Side-chain chemistry of a nanobody designed against an Ancylobacter barstar domain-containing protein

The site on this barstar domain-containing protein from Ancylobacter mixes acidic residues and arginines with exposed hydrophobic side chains. A nanobody must cover the nonpolar surfaces while compensating any charges it removes from water. All binding outcomes here are inferred from predicted structures, with nothing measured.

Target sequence: MGAVCGIEKQRTASMTALIPDWTEVAAFFEPDGRLRDLYVLDAGPDGWQAVIDGLRALDPPAVFEIDGEPGLMPDRIEDVFAVWKRASPSLRWHAGNVVINLHFFRSDDIEFDIDPSDVCEPEDWQALGRFMLWLAGRAQRPVILTPENKPDDILLFCRGAGAAIEVNLTTED

Starting nanobody: DVQLQASGGGSVQAGGSLRLSCVASQNVSSFKFMGWYRQVPGSQRERVALIRGEEIFYAGSVEGRFTISRDNAKNSIYLQMNNLKPEDSAVYYCRADRGNDYWGQGTQVTVSS

The two are predicted to dock like this:
């Protein structure tokens, strides 16, 4: 069951002080034919390993695929990148109604994407926000949300473990 | 809902060239990435080239010989294949990703020695 976008608005109080209210971020998720990216920049091998170990341990676990075919994710990140030489491994996880895809495009940065149409109610944003906080803790590094393929255009960010998600009020030219 | 149509395959002698085309039913700039894959019967499908934004990746076996490109006005990507070798013979598929995977029907490339 996907998220329900509609005229009926339900006010859902966030019990997490670390996640901005939906009204502060909703504009970032208006559908425009493009995805949104989450990045952990400069994660390195240790950050990557911590994140994939965490994704494997989620309930339900993230689903590993190679070019759309389900499979078992290798234990070590180096072995996943060895697959990348000839194929495109990915992980898929559902944060509630929000489908989060991880791609192994680069060994220095961790890149996820989401479809903004999945984030249309406060509950969807809360699920995504919790994932961002979880990711910052797993990677022990900042997490940023950006337009698709624009890691320099930060919309939202979390500085690291235990930090709040902040709206970036300055746009880079 | 997304449709991908691959074409341009054929038979060619070693050293020759072919150009594959993949036309999408949607604007190709709306995909996270697109790419070309190939498969020899009985083997796993392998990635040949991938384009995402302005980044391009090639398999080592084709680098320097193959060029992927995108034409947004024609909703198409292409694979220019030069200096073809018999080991390049395969069914070639285009792929697009925007949260979901989309695959075109294959086009056969046959390179005779």
């Amino acid at each position: 069951m996907g998220a329900v976008c509609g005229i009926e608005k339900q006010r859902t109080a966030s019990m997490t002080a670390l996640i901005p209210d939906w009204t502060e971020v909703a504009a970032f998720f208006e559908p425009d034919g493009r995805l949104r990216d989450l990045y952990v920049l400069d994660a390195g091998p240790d950050g990557w390993q911590a994140v994939i170990d965490g994704l494997r341990a989620l309930d339900p676990p993230a689903v590993f695929e190679i070019d759309g075919e389900p499979g078992l994710m290798p234990d070590r990140i180096e072995d996943v990148f060895a697959v990348w030489k000839r194929a495109s491994p990915s992980l898929r996880w559902h944060a509630g109604n929000v489908v989060i895809n991880l791609h192994f495009f680069r060994s220095d940065d961790i890149e996820f994407d989401i479809d903004p149409s999945d984030v249309c109610e406060p509950e969807d944003w809360q699920a995504l926000g919790r994932f961002m906080l979880w990711l910052a803790g797993r990677a022990q590094r900042p997490v940023i949300l950006t337009p698709e393929n624009k890691p320099d255009d930060i919309l939202l960010f979390c500085r690291g473990a235990g930090a709040a998600i902040e709206v970036n009020l300055t746009t880079e030219d | 809902d997304v449709q991908l149509q691959a074409s341009g395959g054929g038979s060619v002698q070693a050293g020759g060239s072919l150009r594959l085309s993949c036309v999408a039913s949607q604007n190709v700039s709306s995909f996270k990435f697109m790419g070309w894959y190939r498969q020899v019967p009985g083997s796993q499908r392998e990635r040949v080239a991938l384009i995402r934004g302005e980044e391009i990746f090639y398999a080592g076996s084709v680098e320097g010989r193959f060029t992927i490109s995108r034409d947004n006005a024609k909703n198409s990507i292409y694979l220019q294949m030069n200096n073809l070798k018999p080991e390049d013979s395969a069914v070639y598929y285009c792929r697009a990703d925007r949260g979901n995977d989309y695959w075109g029907q294959g086009t056969q490339v046959t390179v005779s020695s």

Numbering is sequential along each chain and follows no antibody scheme. Each design is compared with its parent, the best design so far.

The first design has tryptophan in place of Phe33 and glycine in place of Arg52. Both original residues rest against target Phe105, and Arg52 also forms a salt bridge with Glu111 and a hydrogen bond with Asn149. Predicted binding deteriorates sharply, and the nanobody cannot be placed reliably. Added bulk, loss of the arginine's contacts, or both could be responsible.

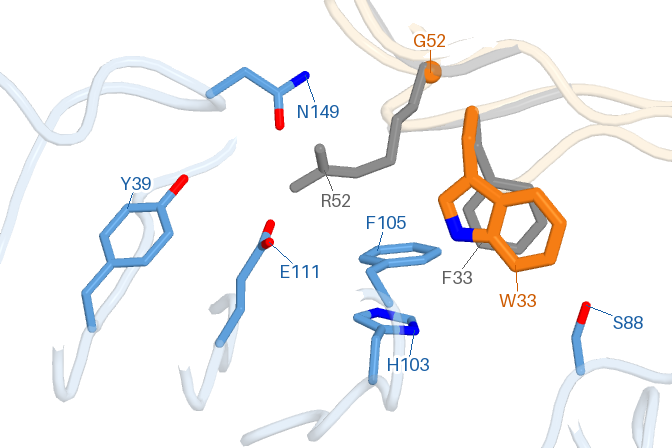
Trp33 and Gly52 are overlaid on the parent's pose near target Phe105, Glu111 and Asn149, with old side chains gray, new ones orange and target residues blue. Each close-up shows one of several predicted models, with close polar atoms joined by dashes; only those that persist from model to model count as bonds in the text.

Glutamine is tried in place of Ser29, whose backbone hydrogen-bonds to target Arg34. The mutation appears inconsequential for predicted binding. Gln29 only grazes Arg34, suggesting that the bond contributes little.

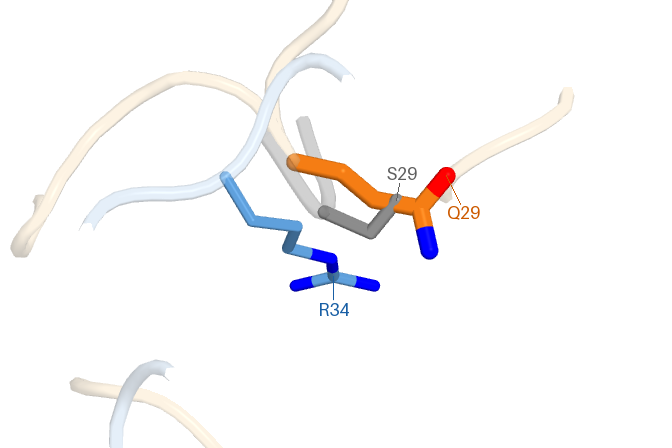
Glutamine in place of Ser29, with target Arg34.

Tyrosine takes the place of Asp101, a CDR3 residue close to the like-charged target Glu65. This design outperforms the parent in the prediction and replaces it. Tyr101 lies against target Glu65, Asp67 and Gly68 and hydrogen-bonds to Ser90. Relief of charge repulsion probably contributes.

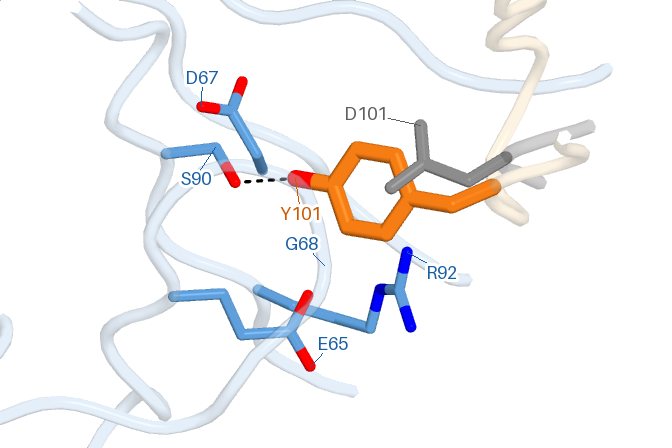
Tyrosine in place of Asp101, with target Glu65, Asp67, Gly68 and Ser90.

Also in CDR3, arginine is placed at Gly99, which bonds through its backbone to target Arg92. Modelled binding improves, and the mutation is kept. Arg99 preserves that hydrogen bond and adds salt bridges to target Asp115 and Asp118, apparently exploiting an acidic patch beyond glycine's reach.

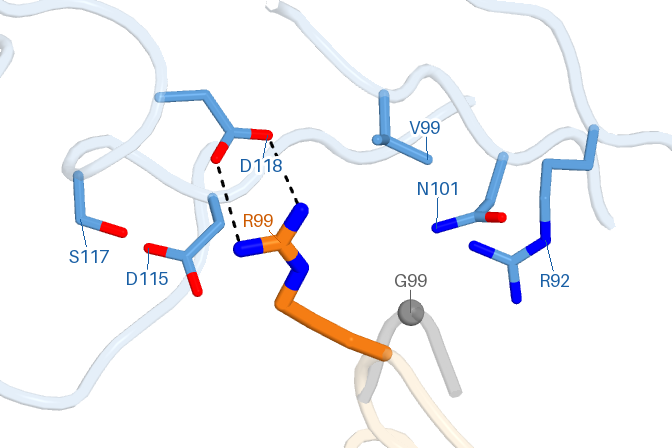
Arginine in place of Gly99, with target Arg92, Asp115 and Asp118.

The next design has tyrosine in place of Arg95 and isoleucine in place of Arg98. Arg95 pairs with target Asp67, while Arg98 hydrogen-bonds to the target's Gly33 backbone, lies along Arg34 and Leu35, and pairs with Glu148. The combination appears highly detrimental to predicted binding. No dependable complex emerges, plausibly because both salt bridges are forfeited, although the mutations cannot be judged separately.

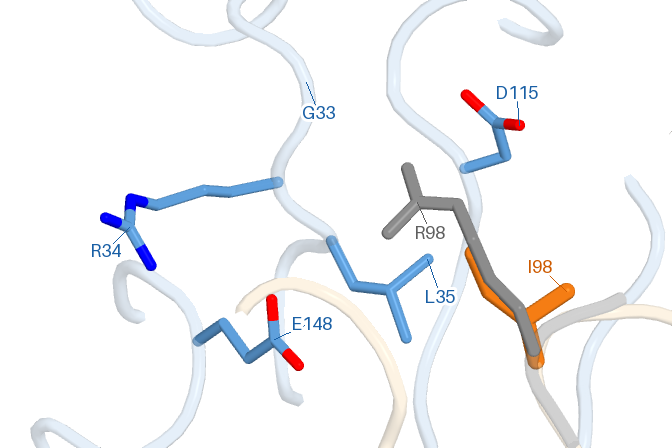
Isoleucine in place of Arg98, with target Gly33, Arg34, Leu35 and Glu148.

Asparagine goes in place of Tyr101, which now touches target Gly68 and hydrogen-bonds to its backbone. The design is predicted to outperform the parent and is carried forward. Asn101 simply rests against Gly68. The contacts do not explain the gain, though a small neutral amide may sit more easily beside this loop.

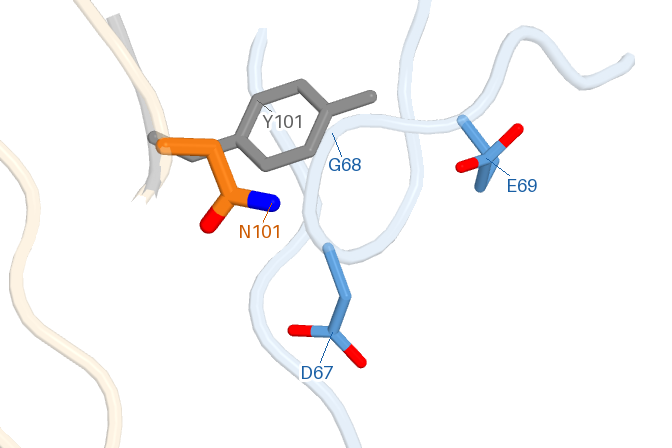
Asparagine in place of Tyr101, with target Asp67, Gly68 and Glu69.

Tyrosine in place of Ser29 accompanies tryptophan in place of Phe57. The serine's backbone bonds to target Arg34, and the phenylalanine meets target Trp84. Computed binding remains comparable, so the parent stays. Both contacts persist, and Trp57 also reaches target Lys85 without evident benefit.

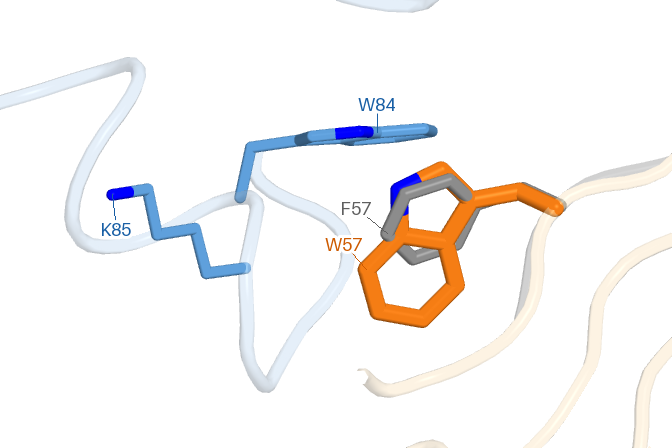
Tryptophan in place of Phe57, with target Trp84 and Lys85.

In CDR2, tyrosine is tried in place of Leu50, which touches target Phe105. This appears strongly detrimental to modelled binding. Tyr50 instead meets target Trp84 and hydrogen-bonds to its backbone. Nanobody Lys32 loses its contact with target His103 and its salt bridge to Asp113, and nanobody Tyr37 loses its hydrogen bond to target Asp67. The larger ring probably shifts the surrounding interface.

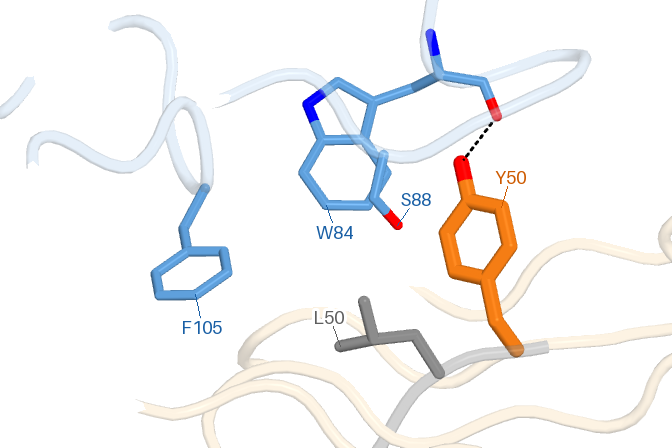
Tyrosine in place of Leu50, with target Trp84, Ser88 and Phe105.

Another design puts tyrosine in place of Phe33, which meets target Phe105, and glutamate in place of Arg98, the partner of target Glu148. Its predicted standing is far below the parent's. Tyr33 still meets Phe105, but Glu98 brings negative charge close to Glu148, and nanobody Arg99 exchanges its salt bridge with target Asp115 for one with Asp113. Charge reversal is a likely cause, although the added hydroxyl may also matter.

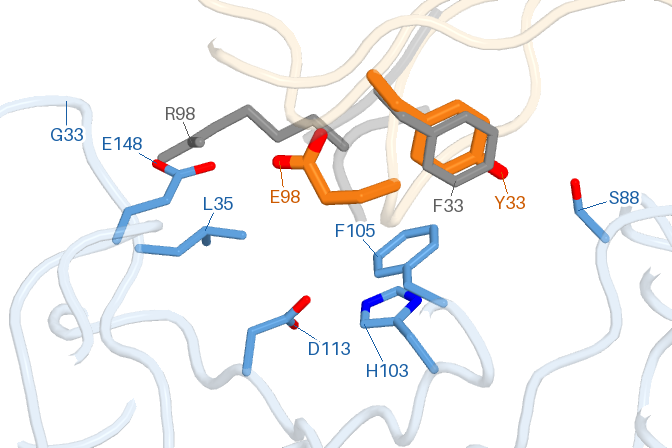
Glutamate in place of Arg98 and tyrosine in place of Phe33, with target Leu35, Phe105 and Glu148.

Tyrosine in place of Phe31 is combined with threonine in place of Arg98. Phe31 only brushes target Glu148, with which Arg98 forms its salt bridge. Predicted binding deteriorates greatly. Tyr31 stays equally peripheral, and Thr98 scarcely reaches target Leu35, so the missing arginine contacts are a plausible explanation.

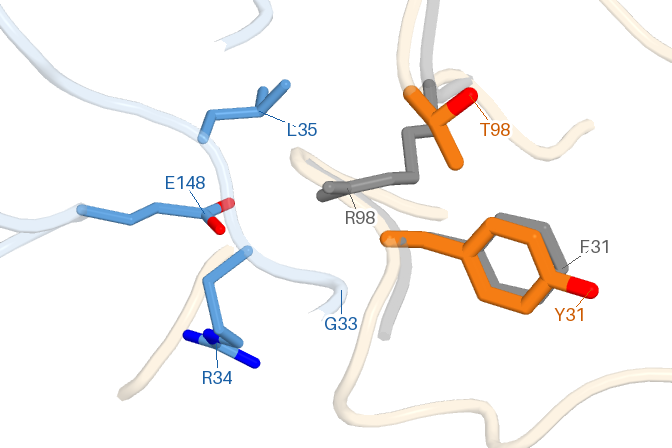
Threonine in place of Arg98 and tyrosine in place of Phe31, with target Gly33, Leu35 and Glu148.

Tryptophan alone is tried in place of Arg98, which spans target Gly33 to Leu35 and Glu148. The mutation appears detrimental to computed binding. Trp98 retains only the Leu35 contact, suggesting that nonpolar bulk cannot replace the hydrogen bond and charge.

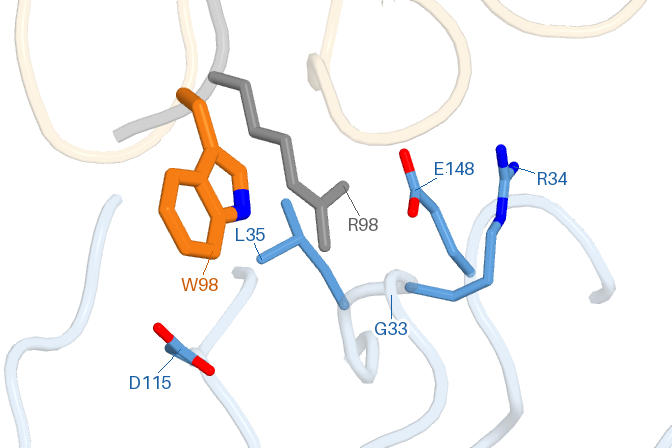
Tryptophan in place of Arg98, with target Gly33, Leu35 and Glu148.

Lysine is then put in place of Arg98, at the same target loop and Glu148. The design roughly matches the parent in the prediction, and arginine stays. Lys98 keeps the bond to the target's Gly33 backbone and the Leu35 contact without the salt bridge. A long, positive hydrogen-bond donor therefore seems more important than that particular ion pair.

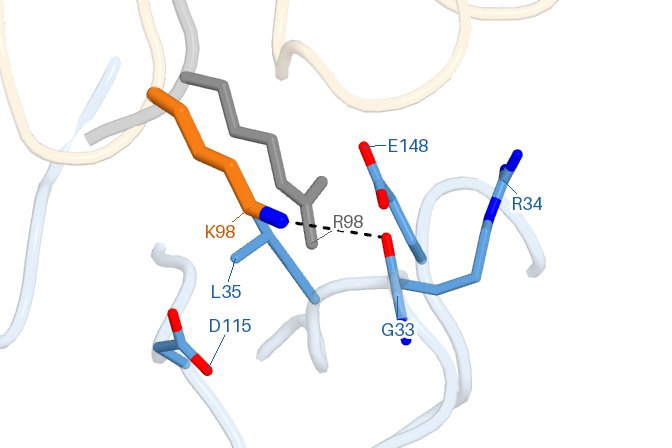
Lysine in place of Arg98, with target Gly33, Leu35 and Glu148.

Tyrosine in place of Lys32 comes with methionine in place of Arg52. Lys32 forms salt bridges with target Asp37, Glu111 and Asp113 and touches Leu35, His103 and Phe105; Arg52 engages target Phe105, Glu111 and Asn149. Modelled binding deteriorates. On the target, Tyr32 touches His103 and Phe105 and hydrogen-bonds to Asp113, while Met52 meets Trp84 and Phe105. This packing apparently fails to compensate for the lost salt bridges.

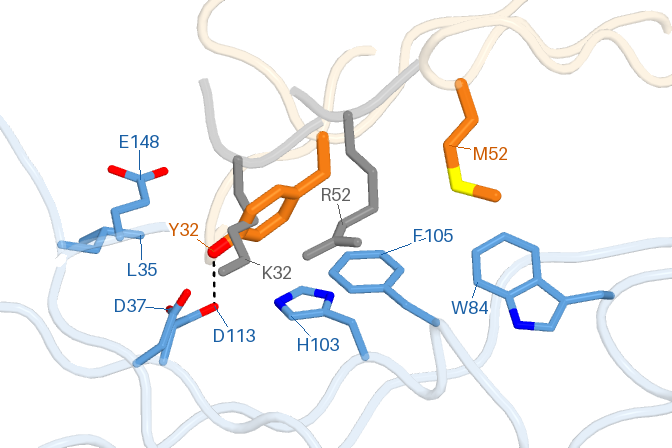
Tyrosine in place of Lys32 and methionine in place of Arg52, with target Asp37, Trp84, Phe105 and Asp113.

Lysine in place of Arg52 is paired with histidine in place of Gly53. The arginine contacts target Phe105, Glu111 and Asn149, whereas the glycine hardly reaches Asn149. The pair appears beneficial to predicted binding, and both are kept. Lys52 reproduces the arginine's contacts, and His53 settles against Asn149. The added packing may explain the gain, but neither mutation is tested alone.

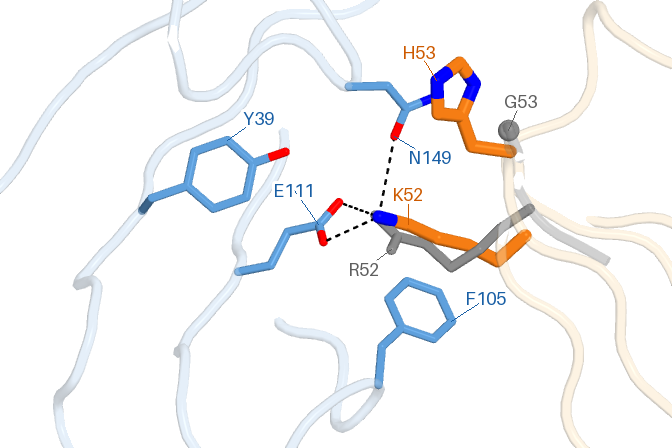
Lysine in place of Arg52 and histidine in place of Gly53, with target Phe105, Glu111 and Asn149.

Phenylalanine goes in place of Asn101, now in only glancing contact with target Asp67 and Gly68. The design is predicted to underperform the parent. Phe101 lies against Gly68, while nanobody Lys32 loses contact with target His103 and Phe105 and gains it with Glu148. The ring may nudge the nanobody into a poorer position.

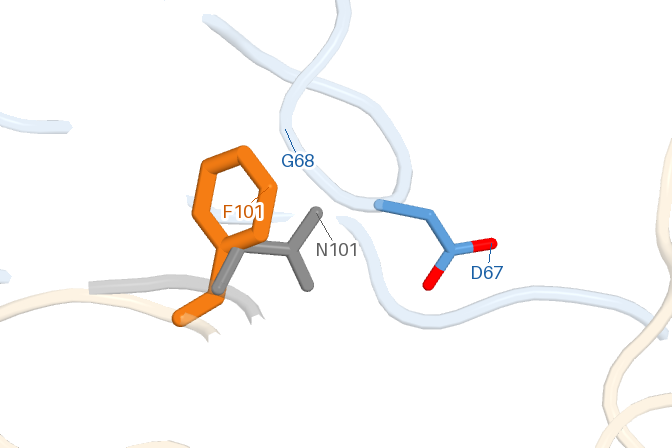
Phenylalanine in place of Asn101, with target Asp67 and Gly68.

Lysine is tried in place of Asn101, at the edge of that same target loop. Computed binding deteriorates. Lys101 pairs with target Glu65 and touches Asp67 and Gly68, but also approaches target Arg92, whose repulsion may outweigh the new salt bridge.

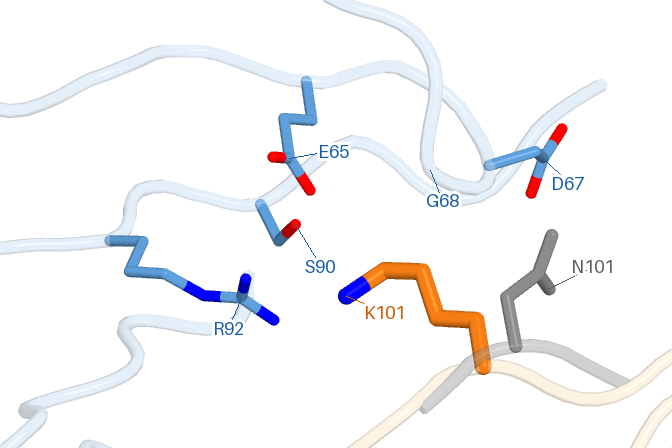
Lysine in place of Asn101, with target Glu65, Asp67, Gly68 and Arg92.

In CDR1, leucine takes the place of Phe33, which rests on target Phe105. The mutation appears severely detrimental to predicted binding. Leu33 still touches Phe105, but nanobody Lys52 loses its salt bridge to target Glu111, and framework Arg47 loses its packing against target Trp84 and its backbone bond to Arg86. The flat ring may hold the spacing these contacts need.

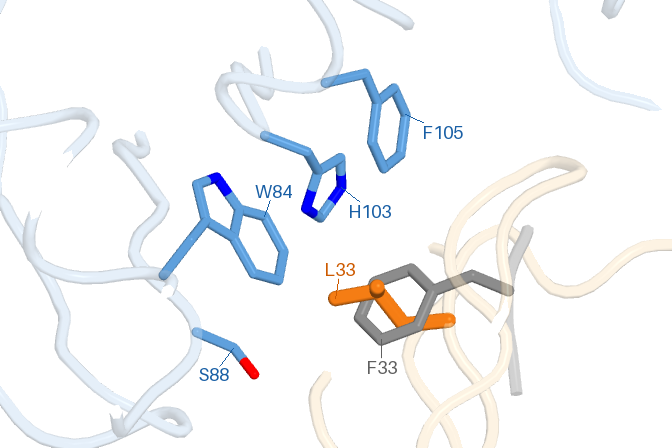
Leucine in place of Phe33, with target Trp84, His103 and Phe105.

The best design overall carries Lys52, His53, Arg99 and Asn101, and is predicted to bind far better than the starting nanobody, with a confidently modelled interface.

Final sequence: DVQLQASGGGSVQAGGSLRLSCVASQNVSSFKFMGWYRQVPGSQRERVALIKHEEIFYAGSVEGRFTISRDNAKNSIYLQMNNLKPEDSAVYYCRADRRNNYWGQGTQVTVSS

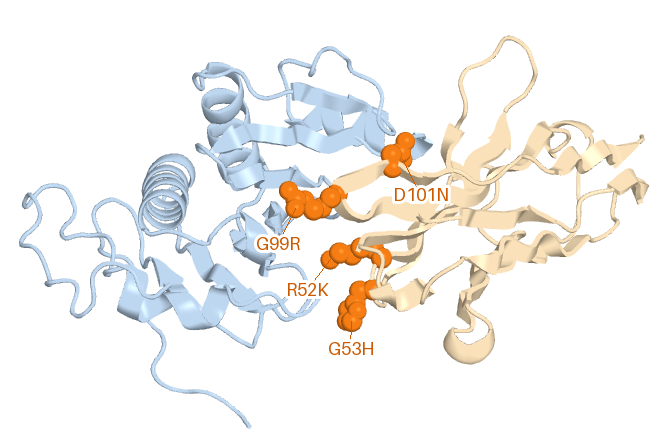
The final complex, with the target pale blue, the nanobody pale orange and side chains that differ from the start as orange spheres.

The predictions favor positive side chains facing the target's acids: nanobody Lys32 at Asp37, Glu111 and Asp113, Lys52 at Glu111, Arg95 at Asp67, and Arg99 at Asp115 and Asp118. Position 98 suits arginine or lysine, either of which reaches the target's Gly33 backbone. Nanobody Phe33, Phe57 and His53 cover target Phe105, Trp84 and Asn149, respectively. Framework Tyr37 and Arg47 add hydrogen bonds and Glu55 pairs with target Arg106, although these three are never varied.

At nanobody position 101, near target Glu65 and Arg92, the predictions favor a small, neutral, polar residue over either charge or an aromatic ring, while position 29 is tolerant. They disfavor tyrosine at 50, leucine at 33 and designs that remove the interface's positive charges, even when new packing appears in exchange.